User: The target is a DUF2505 domain-containing protein from Algiphilus, possibly just one domain of it: MKHSMQSRYPASKAVVLRMFADRAFHERKLTHMGIESFEVLEHSAEDGRFRIKVARDVPVNLPGLKKASGSSRVVHTEDWDLEAGTAAISAEPKGMPLEMWCDARIVDDGDDACVVHYDWEIKASVPVVGRKLEKFVASDMESRAADEVKAGCRFLDDYR

The starting design is a 63-residue minibinder: MEKMLVAFARKHGASGEVIERIKKLDTDHQEDLMALFLLTPWLGGLNQEDIEQHLAYIEREAQ

Predicted complex (target, then binder):
């Protein structure tokens, strides 16, 4: 399943990219979002590339349930080309038959804003109901998008 | 799909009333319900209350 998302930031591409290319930002964002269980597994920043790999426990909200259904241990990787402002992103939920990968790009929206375009692909290796699982995963991702942008904006002024 | 879905719901303690409601769903919505039943155990377990909540959600979507 292909699933496209966009996140708008009230700062230029250069500012937002500086923020995304800072390990401390990734850690502070997770803490600000209430994700207390995470571990940075890999990190590098050299030759115009920024790479980070983080294992984290992400709360998952399934349709109809009155409370959070639990959490998923997700290994999340971002690999940014800082000159191009593009990234390869992946997410691996542990113990689930899911493959998730994304091409991201940042595009200026005037002088004082930008949009991050996320082109996700979600593949569930489950007979008969795989597309239904993919639909619910995409819906969960959409449900958290605004909160993730707000968390990023919390620290944005540090990079202006 | 119905046979497998009913067997799964019974294994997790669904009542006869819940089973009859499941059988009233068309195949497309039974597949949706099965997908939710598969996702919930990976996150911490599936109990009778979860089954009823998922079913109520799917029934609303079927309207």
């Amino acid at each position: 399943m292909k699933h496209s998302m966009q996140s708008r930031y009230p700062a230029s591409k250069a500012v937002v990219l500086r923020m995304f290319a800072d390990r401390a930002f990734h850690e502070r964002k997770l803490t600000h979002m209430g994700i207390e269980s995470f571990e940075v597994l890999e990190h590098s920043a050299e030759d115009g590339r920024f790479r980070i790999k983080v294992a984290r426990d992400v709360p998952v909200n399934l349709p109809g349930l009155k409370k959070a259904s639990g959490s998923s241990r997700v290994v999340h990787t971002e690999d940014w080309d800082l000159e191009a402002g593009t990234a390869a992103i992946s997410a691996e939920p542990k113990g689930m038959p899911l493959e998730m990968w994304c091409d991201a790009r940042i595009v200026d929206d005037g002088d004082d804003a930008c949009v991050v375009h996320y082109d996700w692909e979600i593949k569930a290796s489950v007979p008969v109901v795989g597309r239904k699982l993919e639909k619910f995963v995409a819906s969960d991702m959409e449900s958290r998008a605004a909160d993730e942008v707000k968390a990023g904006c919390r620290f944005l002024d540090d990079y202006r | 799909m119905e046979k497998m879905l009913v067997a799964f719901a019974r294994k997790h303690g669904a009542s006869g009333e819940v089973i009859e409601r499941i059988k009233k769903l068309d195949t497309d919505h039974q597949e949706d319900l099965m997908a939710l039943f598969l996702l919930t155990p990976w996150l911490g377990g599936l109990n009778q209350e979860d089954i009823e909540q998922h079913l109520a959600y799917i029934e609303r979507e079927a309207q």

How does it sit on the target?

Expert: Binder helix 3 lays Ala35, Leu36, Leu39, Trp42 and Leu43 across a hydrophobic surface that includes target Leu62, Met96, Leu133 and Phe136. Binder Asp28 and Asp32 form salt bridges with target Lys132, while helix 4 follows the target loop from Leu62 to Lys66. All structures and effects here are computed predictions, unconfirmed by experiment.

User: Estimate whether the binder swap p.Gly44Ala improves, impairs, or maintains binding.

Expert: It likely impairs predicted binding. Either residue at this loop position only grazes target Ser69, but binder Trp42 loses target Leu133, and binder Gln53 loses target Lys66. Glycine may allow a turn that seats both helices. The start remains the running best.

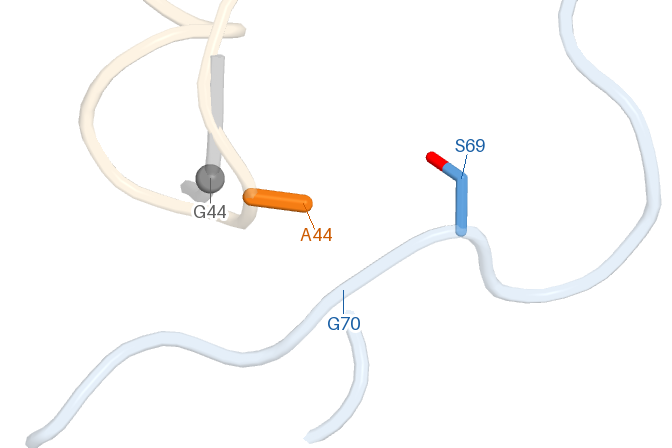
The p.Gly44Ala swap, with the old residue gray, the new one orange, and target Ser69 and Gly70 blue. In every panel, a dashed line is a polar contact in that particular model; some don't hold up in repeat predictions, and the text doesn't count them.

User: How does the mutant with p.Asp32Ile, p.Leu38Tyr and p.Thr40Ala stack up against the running best?

Expert: It is predicted to fall behind. Binder Asp32 originally pairs with target Lys132 and Lys135, while Leu38 and Thr40 on the same helix make only glancing contact. Isoleucine cannot form those salt bridges, but the mutant cannot be placed reliably, and no single swap can be blamed.

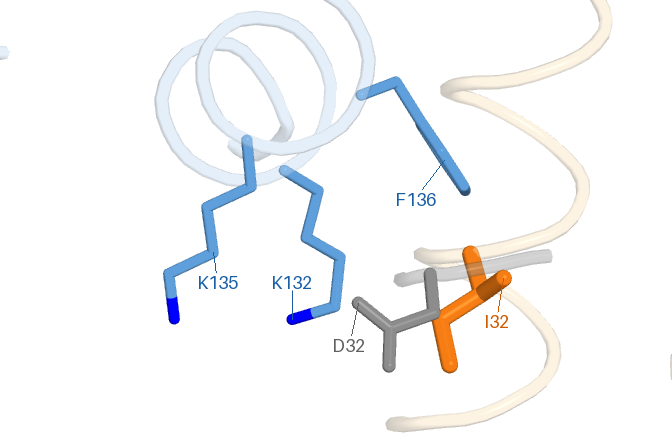
The p.Asp32Ile swap beside target Lys132, Lys135 and Phe136.

User: Assess whether p.Pro41Ala damages binding.

Expert: It doesn't; predicted binding improves greatly, making this the running best. Neither residue steadily touches the target, though binder Leu43 gains target Met96 and binder His54 loses target Leu62. Proline lacks the backbone hydrogen a helix uses, so alanine plausibly steadies helix 3.

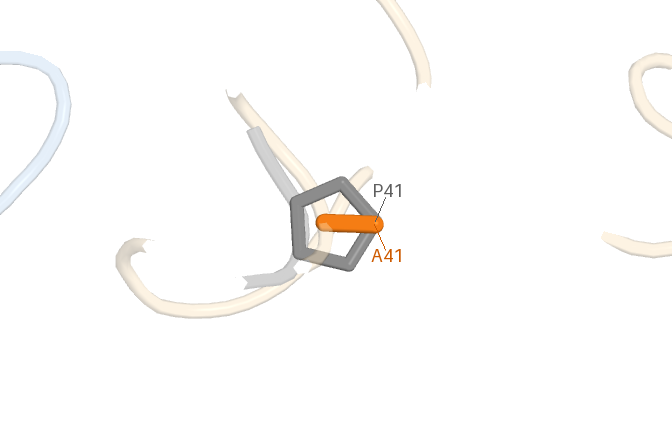
The p.Pro41Ala swap, with no target residue near enough to draw.

User: How's binding affected by p.Leu39Lys?

Expert: Very negatively, in the prediction. Leucine nestles against target Leu62, Leu133 and Phe136. Lysine gives up Phe136, gaining a salt bridge to target Asp140 and a hydrogen bond to the backbone of target Asn61. These probably cannot repay the cost of burying a charge.

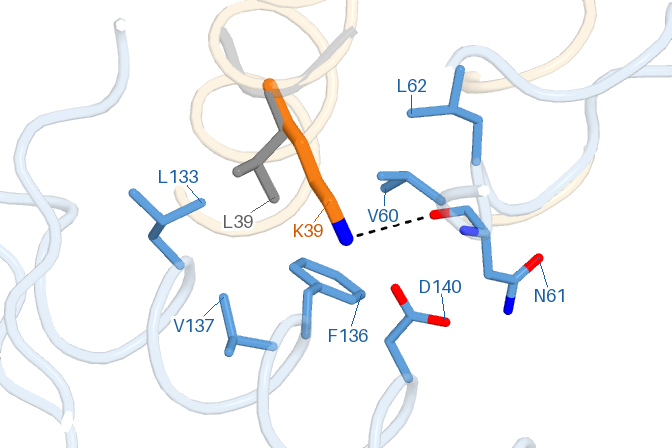
The p.Leu39Lys swap among target Asn61, Leu62, Leu133, Phe136 and Asp140.

User: Estimate the effect of p.Leu36Phe, p.Thr40Asp and p.Leu43Phe together.

Expert: They are expected to impair binding severely. Binder position 36 loses target Phe136, position 43 loses target Leu62 and Ser69, and the new aspartate presses against Leu62. Bulky rings or a misplaced charge could be responsible, but their effects are not separated.

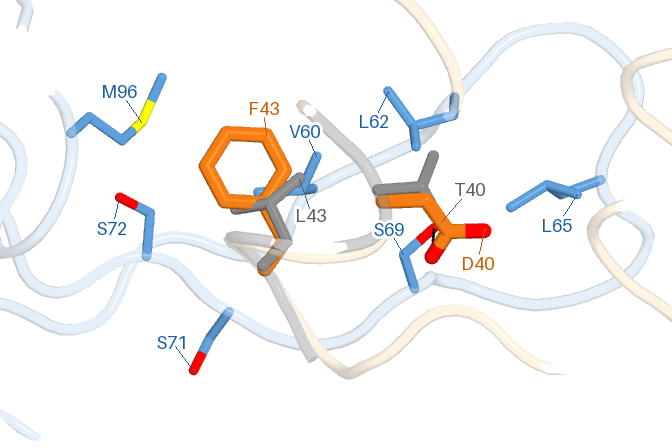
The p.Leu43Phe and p.Thr40Asp swaps near target Val60, Leu62, Ser72 and Met96.

User: How does p.Leu39Glu compare with the running best?

Expert: It trails on predicted binding. Glutamate keeps target Leu62 and Leu133 but trades target Phe136 for Met96, and binder Asp50 loses a salt bridge to target Lys67. Both charges fare worse than leucine, suggesting a site suited to nonpolar side chains.

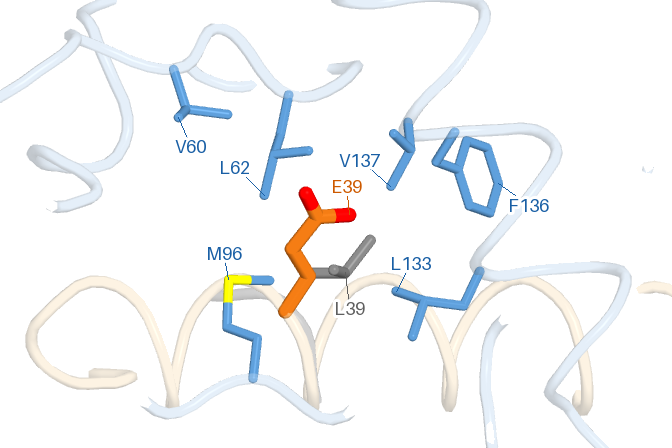
The p.Leu39Glu swap among target Leu62, Met96, Leu133 and Phe136.

User: Assess whether p.Leu43Met damages binding.

Expert: It doesn't; modelled binding is about the same. Methionine retains target Val60, Leu62, Ser72 and Met96, dropping only Ser69. A flexible hydrophobic chain seems an adequate substitute, but the running best keeps leucine.

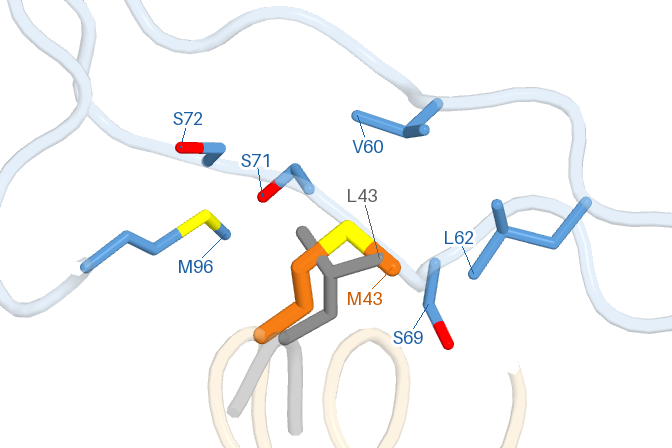
The p.Leu43Met swap near target Val60, Leu62, Ser69, Ser72 and Met96.

User: How's binding affected by p.Leu36Val?

Expert: Negatively, by a large predicted margin. Like leucine, valine touches target Pro63 and Phe136, but binder Asp32 loses its salt bridge to target Lys135, and binder Gln53 its packing against target Lys66. The shorter chain may seat the helix differently.

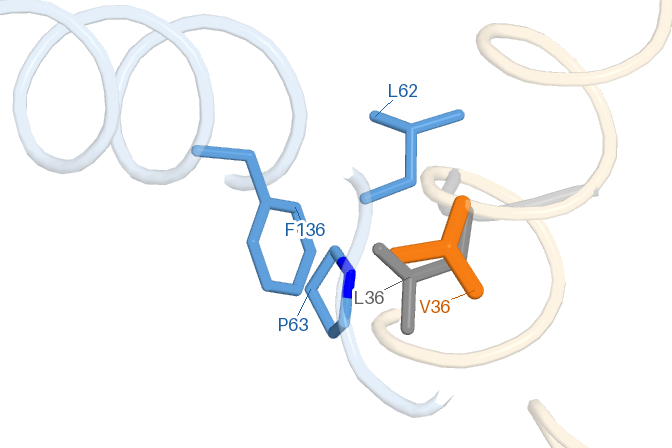
The p.Leu36Val swap beside target Leu62, Pro63 and Phe136.

User: Estimate whether p.Leu36Met improves, impairs, or maintains binding.

Expert: It likely impairs it, with a steep computed drop. Methionine keeps target Pro63 but loses Phe136, and binder Asp32 parts from target Lys135 and Phe136. Hydrophobicity alone seems insufficient here, so shape probably matters.

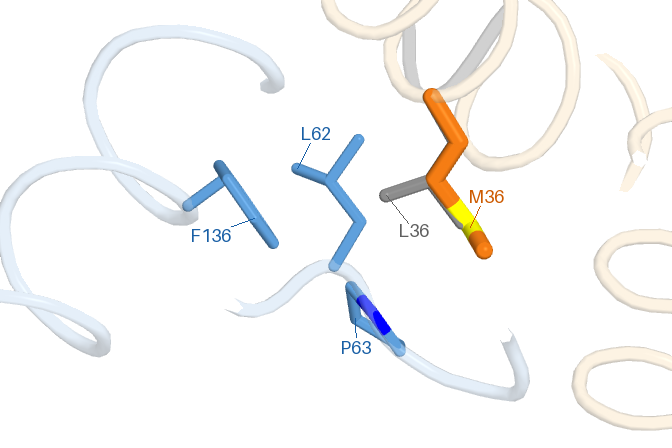
The p.Leu36Met swap beside target Leu62, Pro63 and Phe136.

User: How does the p.His54Tyr mutant stack up?

Expert: It is predicted to come out ahead and becomes the running best. On helix 4, histidine touches target Leu65 and hydrogen-bonds to the backbone of target Pro63. Tyrosine lies against target Leu62, Pro63 and Leu65 and hydrogen-bonds to target Ser69 instead. Its larger ring and hydroxyl apparently suit a greasy loop with a polar neighbor.

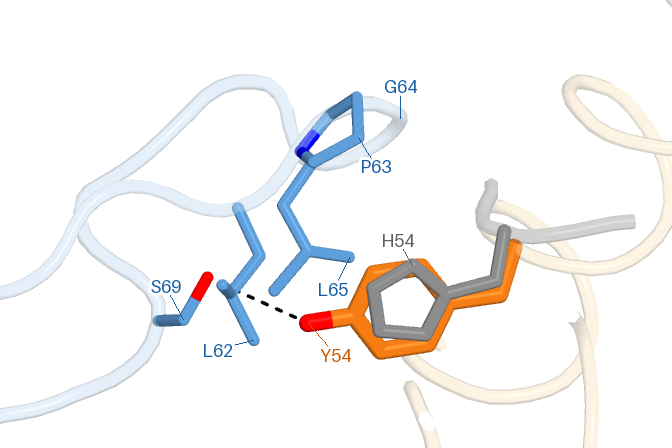
The p.His54Tyr swap near target Leu62, Pro63, Leu65 and Ser69.

User: Assess whether combining p.Met4Glu, p.Asn47Asp and p.Asp50Glu damages binding.

Expert: It doesn't; predicted binding improves, and all three join the running best. Binder positions 4, in helix 1, and 47, in a loop, make no lasting target contact, while position 50 touches target Leu65 before and after. Some packing disappears, including binder Tyr54 against target Pro63. The contacts neither explain the gain nor single out a swap.

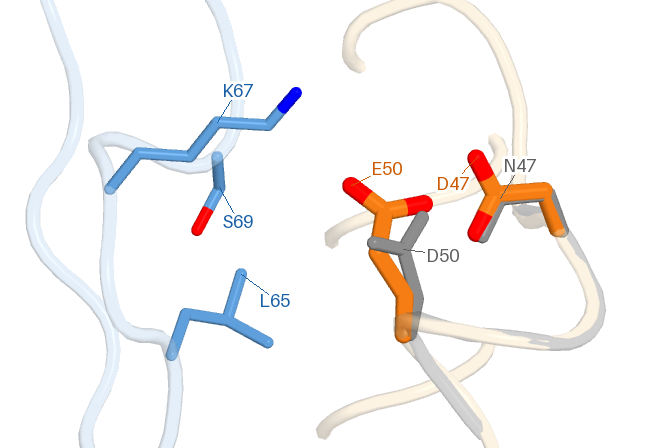
The p.Asp50Glu and p.Asn47Asp swaps with target Leu65, Lys67 and Ser69.

User: How's binding affected by p.Asp32Tyr?

Expert: Predicted binding falls sharply. Tyrosine still touches target Lys132 but loses aspartate's salt bridge to it, along with the packing against target Phe136. Although binder Glu31 picks up a bridge to that lysine, a small acid seems to fit position 32 better.

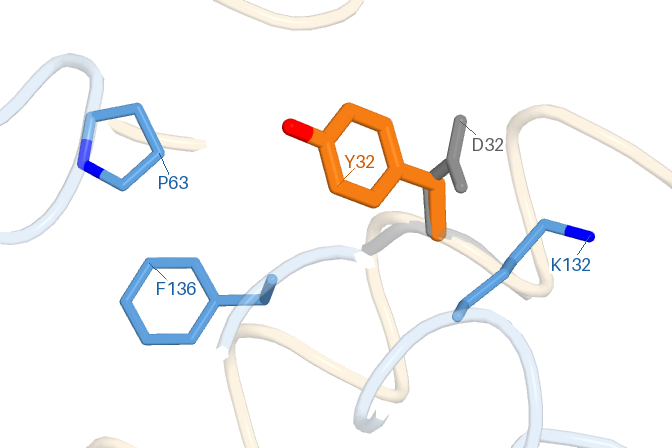
The p.Asp32Tyr swap near target Pro63, Lys132 and Phe136.

User: Estimate what p.Leu36Ile does to binding.

Expert: It is expected to impair it. Isoleucine keeps target Pro63 and Phe136 and adds Leu62, but binder Tyr54 loses that same leucine, and binder Gln53 loses its hydrogen bond to target Lys66. Even an isomer falls short, again pointing to leucine's particular shape.

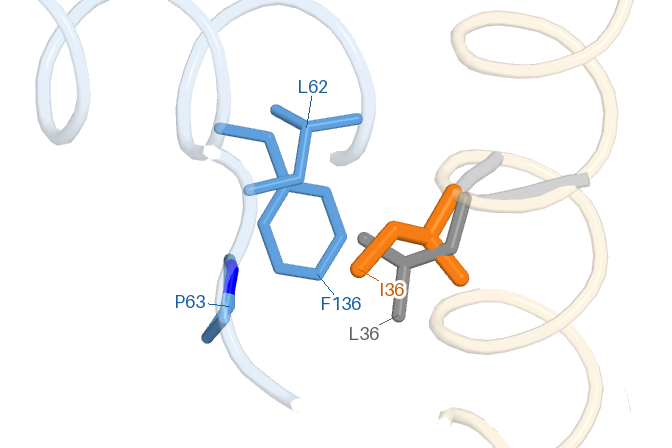
The p.Leu36Ile swap beside target Leu62, Pro63 and Phe136.

User: How does the mutant with p.Met1Val, p.Leu43Ile and p.Tyr54Gln stack up?

Expert: Far behind the running best, as modelled. Binder position 1 still touches target Val128, and position 43 exchanges target Ser72 for Leu62 and Gly70. Glutamine keeps target Leu65 but loses tyrosine's contact with target Leu62 and hydrogen bond to target Ser69. Those losses may contribute, though the swaps come together.

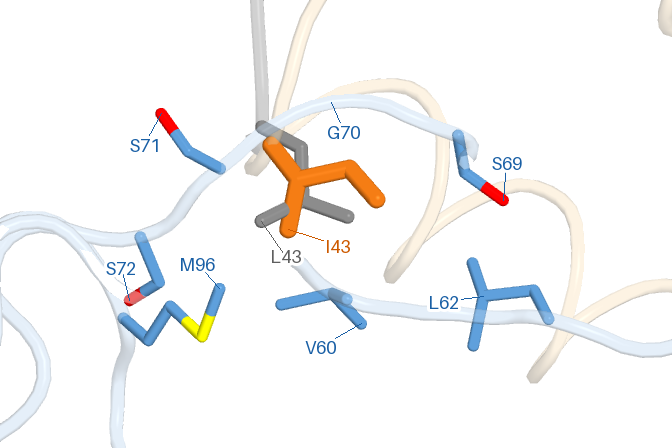
The p.Leu43Ile swap near target Val60, Leu62, Gly70, Ser72 and Met96.

User: Assess whether p.Ala35Thr, p.Leu38Gly and p.Glu50Gln together damage binding.

Expert: They do; predicted binding suffers badly. Binder positions 35 and 50 keep their partners, while glycine loses leucine's light touch on target Val126, Val129 and Leu133. Binder Met34, Trp42 and Leu43 also shed hydrophobic contacts. Glycine might loosen helix 3, or threonine crowd it, but the cause is unresolved.

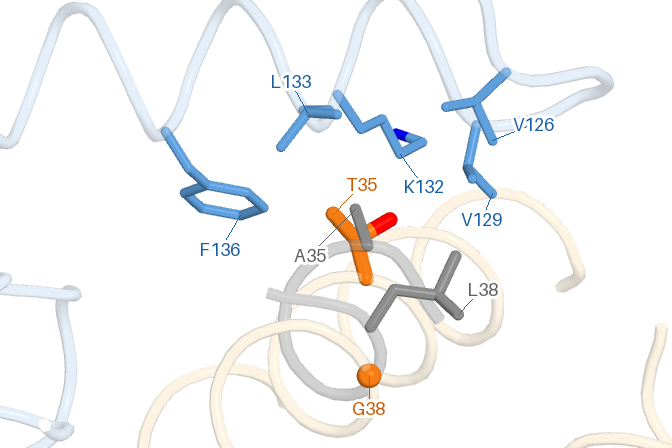
The p.Ala35Thr and p.Leu38Gly swaps near target Val129, Lys132, Leu133 and Phe136.

User: How's binding affected by p.Met1Val, p.Leu43Ile and p.Glu50Asp?

Expert: Negatively, according to the prediction. Valine keeps target Val128, isoleucine trades target Ser72 for Gly70, and aspartate keeps target Leu65 while adding a salt bridge to target Lys67. These contacts do not clearly explain the decline. It is milder than when the first two swaps accompany p.Tyr54Gln, which suggests the tyrosine matters.

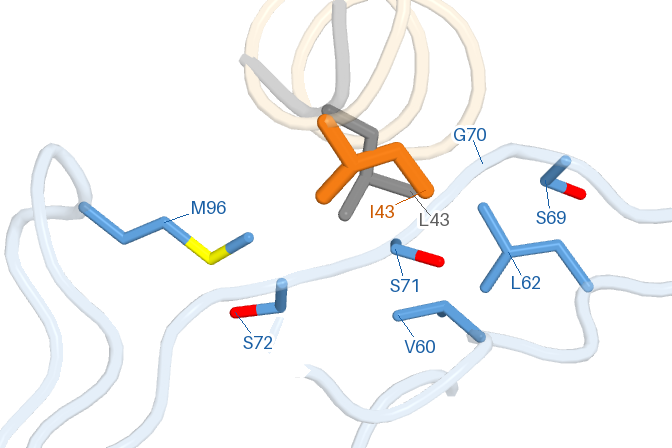
The p.Leu43Ile swap near target Val60, Ser69, Gly70, Ser72 and Met96.

User: Which design is best overall?

Expert: The one carrying p.Met4Glu, p.Pro41Ala, p.Asn47Asp, p.Asp50Glu and p.His54Tyr, which is predicted to bind far better than the start: MEKELVAFARKHGASGEVIERIKKLDTDHQEDLMALFLLTAWLGGLDQEEIEQYLAYIEREAQ

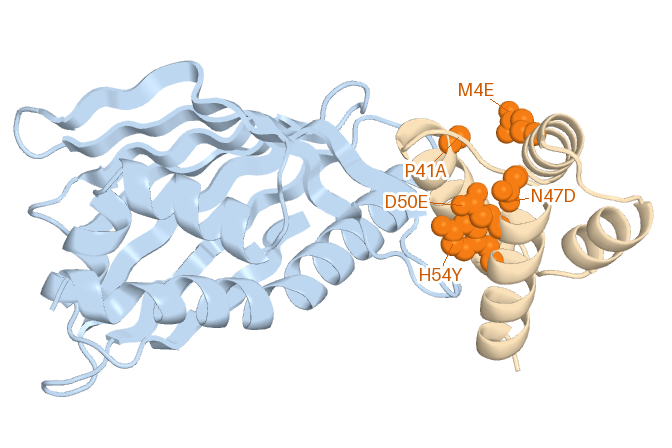
The final complex, with the target pale blue, the binder pale orange, and side chains that differ from the start as orange spheres.

User: What does this target want from a binder?

Expert: The predictions favor a hydrophobic face on binder helix 3, with alanine rather than proline at 41. They prefer leucine at 36, against target Pro63 and Phe136, and at 39, against target Leu62 and Leu133. Position 43 accepts leucine or methionine near target Val60 and Met96. Binder Ala35 and Trp42 complete that face, though neither is tested alone.

Around it, they favor binder Asp32 paired with target Lys132, glycine in the loop at 44, and tyrosine at 54 reaching target Leu62, Leu65 and Ser69. Binder Glu4, Asp47 and Glu50 are supported only as a set. The predictions argue against a charge at 39, tyrosine in place of the acid at 32, and even conservative replacements for leucine at 36.